An arginine on a target loop, surrounded by aromatic side chains from the binder, marked one end of this mostly β-strand site. The target was a cytosolic protein from Sporolactobacillaceae, and the binder a nanobody, numbered here sequentially along its chain. All structures and binding effects were computed, and none was tested experimentally.

Target sequence: MGMMSKLSAFFNSHVETSERNEDETLRTHYYKTTKDKLMDGIQSLIASEERFSLLDASKERGEISVNVVRGKKGFLVITVVNVRPFKTSVDISFTVEKGMNLGYGQKMIRQFYQRLDKEYTFVGVGINEQ

Starting nanobody: QVQLVESGGGLVQAEGSLRLSCLVSGDVLIFFPLGWYRQAPGKQREFVARIGPLGSTFYADSVRGRFTISKDNSKKTLYLQMGSLQPEDTAVYYCRLLSPDGYWGQGTQVTVSS

Folding the sequences together gives this model.
Amino acid sequence: MGMMSKLSAFFNSHVETSERNEDETLRTHYYKTTKDKLMDGIQSLIASEERFSLLDASKERGEISVNVVRGKKGFLVITVVNVRPFKTSVDISFTVEKGMNLGYGQKMIRQFYQRLDKEYTFVGVGINEQ
Amino acid sequence: QVQLVESGGGLVQAEGSLRLSCLVSGDVLIFFPLGWYRQAPGKQREFVARIGPLGSTFYADSVRGRFTISKDNSKKTLYLQMGSLQPEDTAVYYCRLLSPDGYWGQGTQVTVSS
């Protein structure tokens, strides 16, 4: 079984945000706030939805790990990076536990960003580094 | 079971370079994010860099522009190219697989002398 076959199968089961994502709605979001405040808000968002079960959160590592336990079950990783004073990025990675993503992860990420955009001052999407 | 083994640490002069490697047992590099973390004496373990299964990269502000994370799926290896090293980069560096079970390597010491 070649690497191309494994990449094709994985692509159907994984979705991630990125600075230069071909899907503009999956480009990294930036907010005018601190890492700590964003992580607190993200944890509150996770706690507010029955489909999410928090596994771990670390402000030092800027990461939140979540099991998705209803709908398309899977594993969600949220990365929060303070890139300069009051400019903080949020990146989201989702892998389905079984089967294919079939757009579920993309929709979930967009909904997640929509909620963050309402709570925090949105200052842009993924932009080329300096 | 997944195992992560770091290598490439050592003693280096300020402004120097090092390349860290992390050999990952198992066929997992294409499914989960991988990252580098570090722990300096008296501090908590902190984020350095992360690479997603599709190659997206993220960096801590303190290392952006100086460090480059990469991976080679065929060699099952994660890399951290560290340049312009400063004494404050001195730490034990760990690789981590961000999966439900969560795996850490044993760490490799990087010491940057002035």
């Amino acid at each position: 079984m070649g690497m191309m076959s494994k990449l094709s199968a994985f692509f159907n089961s994984h979705v991630e945000t990125s600075e230069r994502n071909e899907d503009e709605t999956l480009r990294t979001h930036y907010y005018k706030t601190t890492k700590d405040k964003l992580m607190d808000g993200i944890q509150s968002l996770i706690a507010s939805e029955e489909r999410f079960s928090l596994l771990d959160a670390s402000k030092e590592r800027g990461e939140i790990s979540v099991n998705v336990v209803r709908g398309k079950k899977g594993f969600l990783v949220i990365t929060v990076v303070n890139v300069r004073p009051f400019k903080t990025s949020v990146d989201i990675s989702f892998t389905v536990e079984k089967g294919m993503n079939l757009g579920y992860g993309q929709k979930m990420i967009r909904q997640f960003y929509q909620r963050l955009d309402k709570e925090y001052t949105f200052v842009g999407v993924g932009i080329n580094e300096q | 079971q997944v195992q992560l083994v770091e290598s490439g640490g050592g003693l280096v002069q300020a402004e120097g370079s090092l390349r860290l490697s992390c050999l990952v047992s198992g066929d997992v590099l294409i499914f989960f994010p991988l990252g580098w973390y570090r722990q300096a004496p008296g501090k908590q373990r902190e984020f350095v860099a992360r690479i997603g299964p599709l190659g997206s990269t993220f960096y801590a502000d303190s290392v952006r522009g100086r460090f480059t994370i990469s991976k080679d799926n065929s060699k099952k290896t994660l890399y951290l190219q560290m340049g312009s090293l400063q004494p404050e980069d001195t730490a034990v560096y760990y690789c981590r697989l961000l999966s439900p079970d969560g795996y850490w390597g044993q760490g490799t010491q990087v010491t940057v002398s002035s």

That arginine was R61. Each candidate was built on the running best, initially the starting nanobody, and compared with it.

## Candidate 1: P100Q

The binder's P100, in CDR3, rested against target F75. Against the target, P100Q was predicted to perform far worse than the running best. The nanobody adopted a different pose, with glutamine hydrogen-bonding to target N67 and E97. Proline's compact ring may have helped hold the original arrangement.

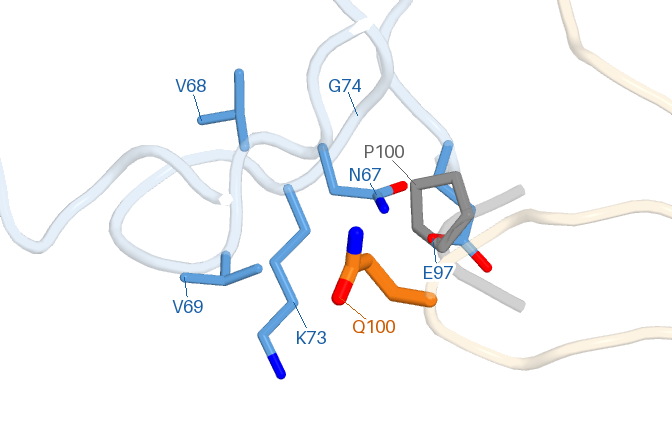
P100Q near target N67, V69, K73 and E97, with the old binder overlaid on the new pose (old side chain gray, new orange, target residues blue). Only one of the repeated predictions is pictured each time, with dashes for its possible hydrogen bonds; the text goes by what most predictions agree on, which may be fewer bonds.

## Candidate 2: S56G

Consider S56G, in CDR2, where serine touched target E16 and S18 and hydrogen-bonded to E16 through both backbone and side chain. The substitution hurt predicted binding. Only the backbone bond survived, suggesting that the hydroxyl was a useful partner for the glutamate.

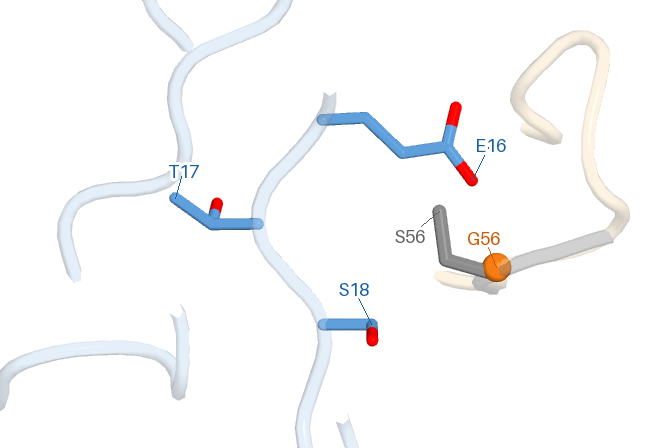
S56G with target E16, T17 and S18.

## Candidate 3: F32L and G55D

F32 in CDR1 lay against target F75, while G55 in CDR2 grazed target E16. The model indicated greatly impaired binding for F32L with G55D, and gave no reliable pose. Losing an aromatic pairing or placing an acid beside E16 could each have been responsible.

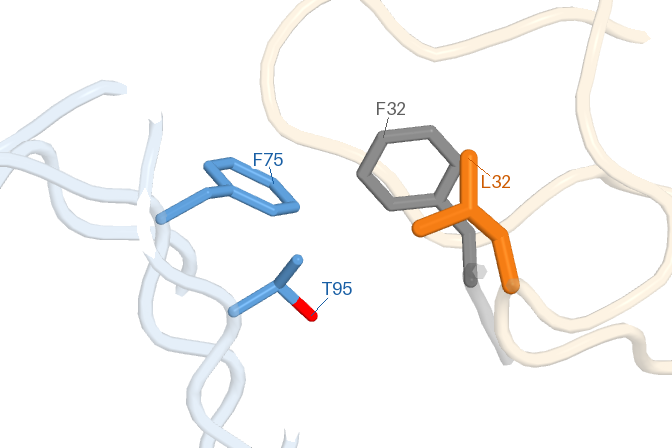
F32L overlaid on the earlier pose, near target F75 and T95.

## Candidate 4: L54G

L54 in CDR2 touched target F11, H14 and E16, and its backbone hydrogen-bonded to E16. The L54G variant outperformed the running best in the prediction and replaced it. Glycine kept only the backbone bond, while binder P33 gained contact with target V77. Removing leucine perhaps let the loop settle more comfortably.

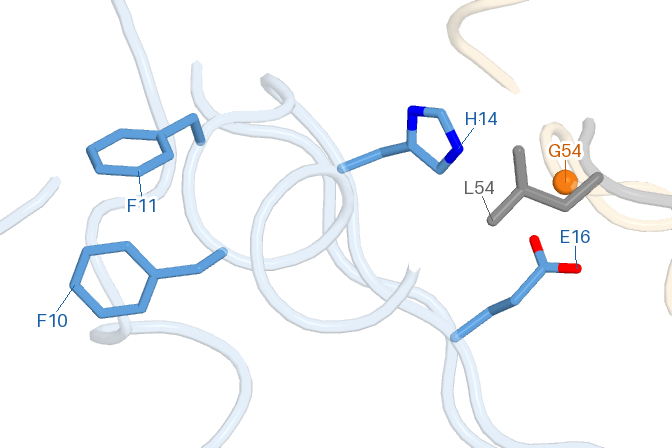
L54G with target F10, F11, H14 and E16.

## Candidate 5: S56Y and P100N

Next came S56Y with P100N. The serine hydrogen-bonded to target E16 and the T17 backbone, and the proline touched target F75. The pair severely hurt predicted binding, leaving no dependable pose. Tyrosine may have crowded the serine's niche, or asparagine may have suited F75 poorly.

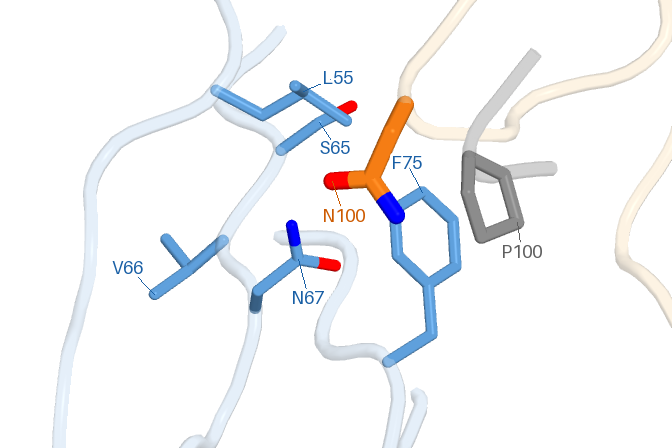
P100N overlaid on the earlier pose, near target L55, N67 and F75.

## Candidate 6: R50H and G55R

In CDR2, R50 formed a salt bridge with target E63 and a hydrogen bond with T79, while G55's backbone bonded to target E16. Modeled binding was greatly impaired by R50H with G55R, and no convincing pose emerged. Histidine, shorter and mostly neutral, could hardly reproduce the salt bridge, although bulk at 55 might also have mattered.

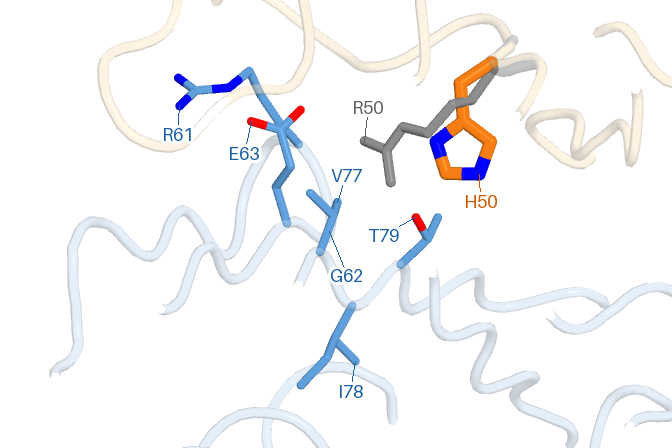
R50H overlaid on the earlier pose, near target R61, E63 and T79.

## Candidate 7: G52R

G52 in CDR2 only brushed target E16. The G52R variant was predicted to perform far worse than the running best. Arginine gained a salt bridge with target D91 and bonds to the T17 and I92 backbones, but binder G55 and S56 lost their backbone bonds to E16. The new contacts apparently could not repay that disruption.

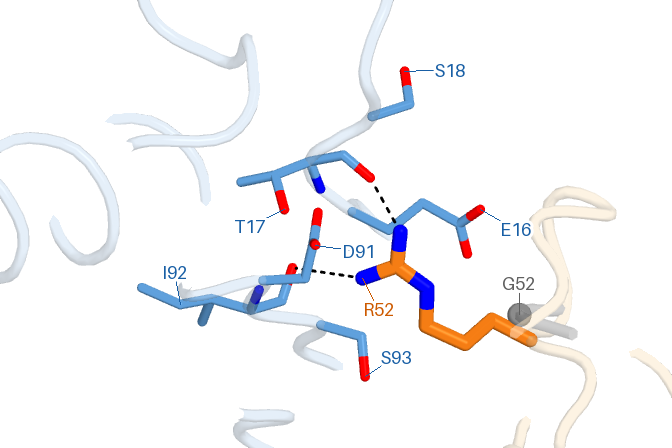
G52R with target E16, T17, D91 and I92.

## Candidate 8: L98M and S99F

Take L98M with S99F, both in CDR3. The leucine lay against target E63 and V77, and the serine scarcely reached target F75. Together the substitutions badly hurt predicted binding. With no trustworthy pose, neither methionine's flexibility nor phenylalanine's bulk could be singled out.

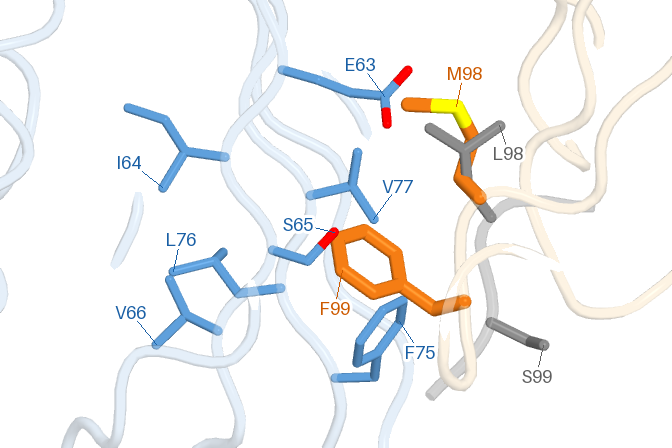
L98M and S99F overlaid on the earlier pose, near target E63, F75 and V77.

## Candidate 9: S99Y

S99Y changed only that serine at the edge of target F75. The model again indicated greatly impaired binding, without a reliable pose. Both aromatic replacements at 99 were thus in poorly performing variants, suggesting little room for a ring despite the neighboring phenylalanine.

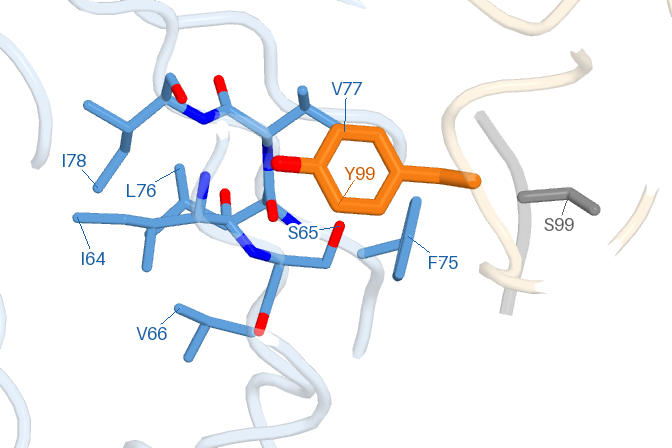
S99Y overlaid on the earlier pose, near target S65, F75 and V77.

## Candidate 10: F58H

F58 in CDR2 leaned on target D91. The F58H variant was predicted to perform better and became the running best, with L54G retained. Histidine preserved the contact and added a hydrogen bond to D91. A carboxylate probably preferred this polar partner to a hydrocarbon ring.

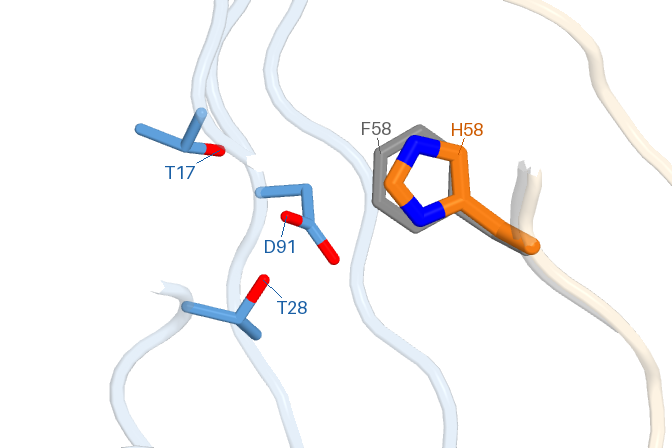
F58H with target T17, T28 and D91.

## Candidate 11: S56N

S56N returned to the serine that hydrogen-bonded to target E16 and touched S18. It hurt predicted binding. Asparagine bonded to the target's T17 backbone and still touched S18, but both 56 and binder G55 lost their bonds to E16. Polarity alone seemed insufficient without serine's small size and hydroxyl.

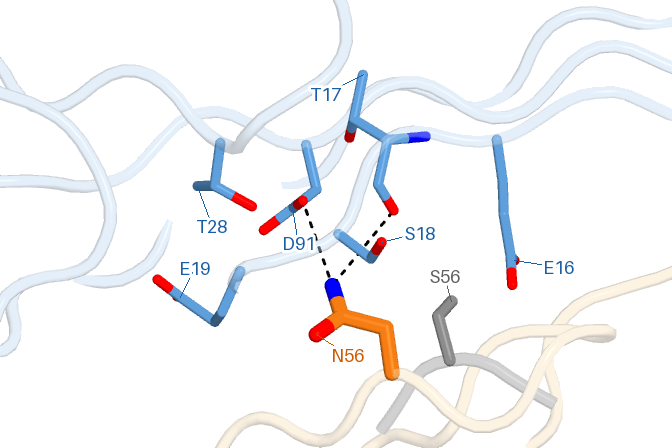
S56N with target E16, T17 and S18.

## Candidate 12: P33E and L98E

P33 in CDR1 and L98 in CDR3 both touched target V77, with L98 also reaching E63. For P33E with L98E, the model indicated greatly impaired binding and found no credible pose. Two acids were probably ill suited to a nonpolar valine beside a glutamate, though their separate effects remained unknown.

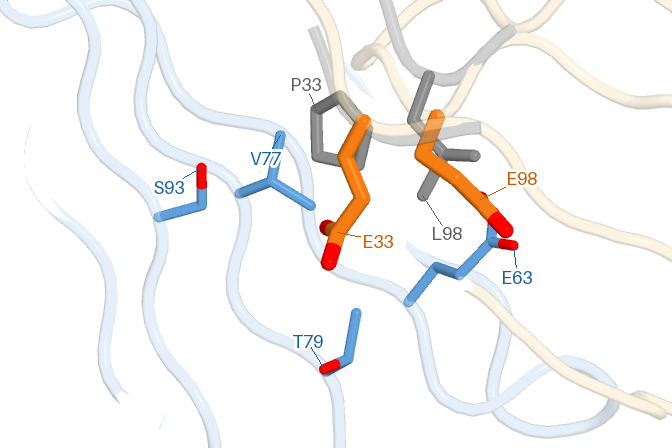
P33E and L98E overlaid on the earlier pose, near target E63, V77 and T79.

## Candidate 13: R96Y

R96 in CDR3 made a salt bridge with target E63 while sitting near the like-charged R61. The R96Y variant was predicted to perform far worse than the running best, and lacked a reliable pose. The attraction to E63 likely mattered more than any repulsion from R61.

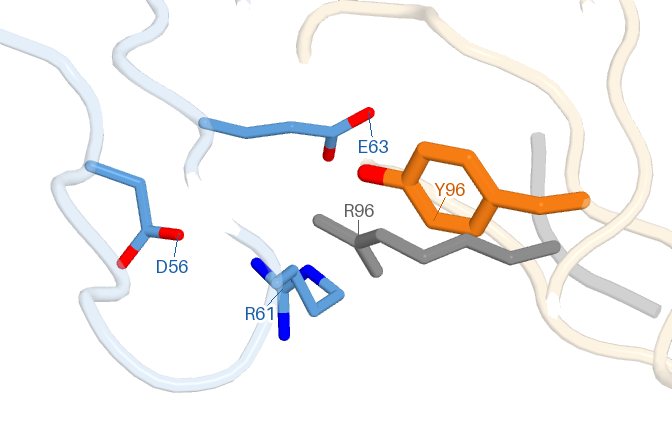
R96Y with target D56, R61 and E63.

## Candidate 14: F31V and L98Y

Now consider F31V with L98Y. F31 in CDR1 touched target T95 and bonded to it through its backbone, while L98 contacted target E63 and V77. The combination sharply hurt predicted binding and yielded no dependable pose. Tyrosine may have been too large, but position 98 was never changed alone.

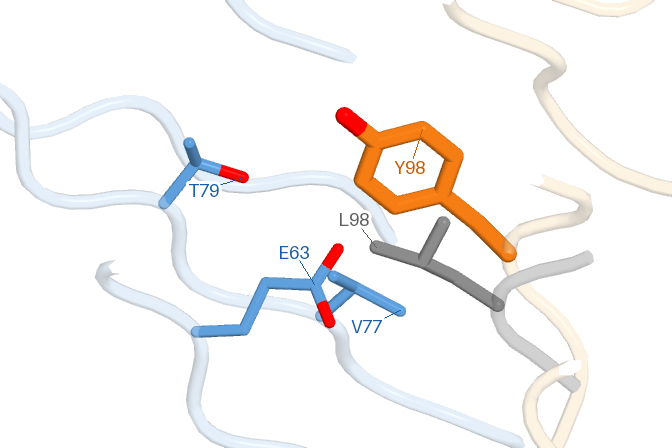
L98Y with target E63, V77 and T79.

## Candidate 15: F31L and H58T

F31L altered the same partner of target T95, while H58T replaced the histidine hydrogen-bonded to target D91. The model indicated improved binding, and both substitutions entered the running best. Leucine kept the backbone bond to T95 but lost the packing. Threonine kept a bond to D91 and added contact with target V81, plausibly suiting both neighbors through its hydroxyl and methyl groups. Neither substitution could take sole credit.

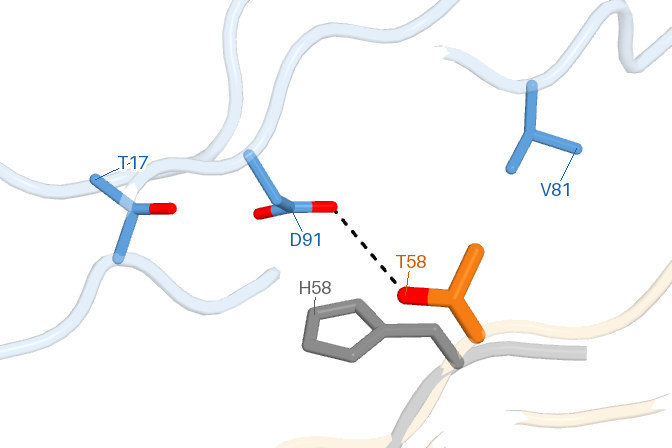
H58T with target T17, V81 and D91.

## Candidate 16: P100R

P100R revisited the proline resting on target F75. The variant was predicted to perform worse than the running best. Arginine still touched F75, reached target L55 and hydrogen-bonded to N67, so the contacts did not explain the decline. As with glutamine and asparagine, losing proline's rigidity may have been costly.

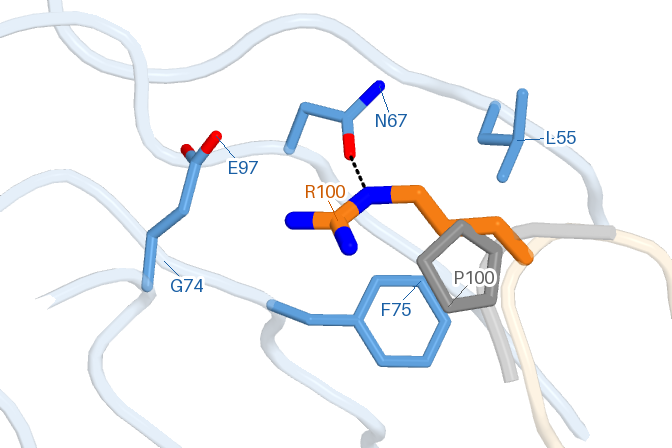
P100R with target L55, N67 and F75.

## What the predictions favored

The best design overall was candidate 15, carrying F31L, L54G and F58T relative to the start. It was predicted to bind far better than the starting nanobody, with a confidently modeled interface.

Final nanobody: QVQLVESGGGLVQAEGSLRLSCLVSGDVLILFPLGWYRQAPGKQREFVARIGPGGSTTYADSVRGRFTISKDNSKKTLYLQMGSLQPEDTAVYYCRLLSPDGYWGQGTQVTVSS

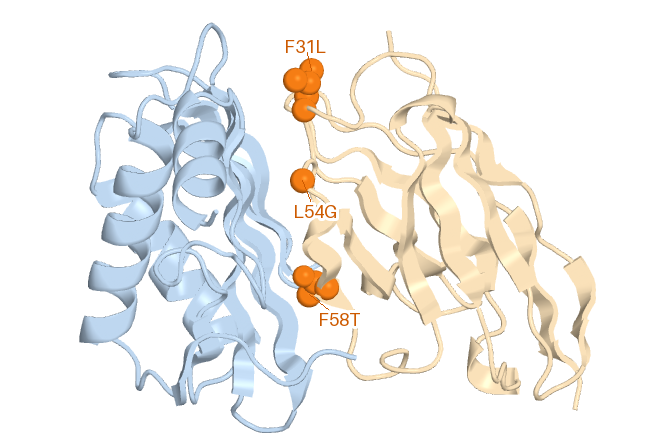
The final complex, with the target pale blue, the binder pale orange and side chains differing from the start as orange spheres.

The predictions favored a compact CDR2 against target E16: glycines at binder positions 52, 54 and 55 and serine at 56, with the backbone of 54 to 56 bonding to the glutamate. Position 58 did best with a polar partner for target D91, and threonine also reached V81.

Target E63 appeared to want positive charge, supplied by binder R50 and R96. Nonpolar binder residues F32, P33, L98 and P100 covered target F75 and V77, while the backbone of 31 bonded to T95. Binder Y37, F47 and W104 surrounded target R61 but were never varied.

The predictions argued against bulk at 52 or 99, replacing S56, R96 or P100, and, less certainly, acids beside V77. Above all, they disfavored gaining new contacts at the expense of the backbone bonds to E16.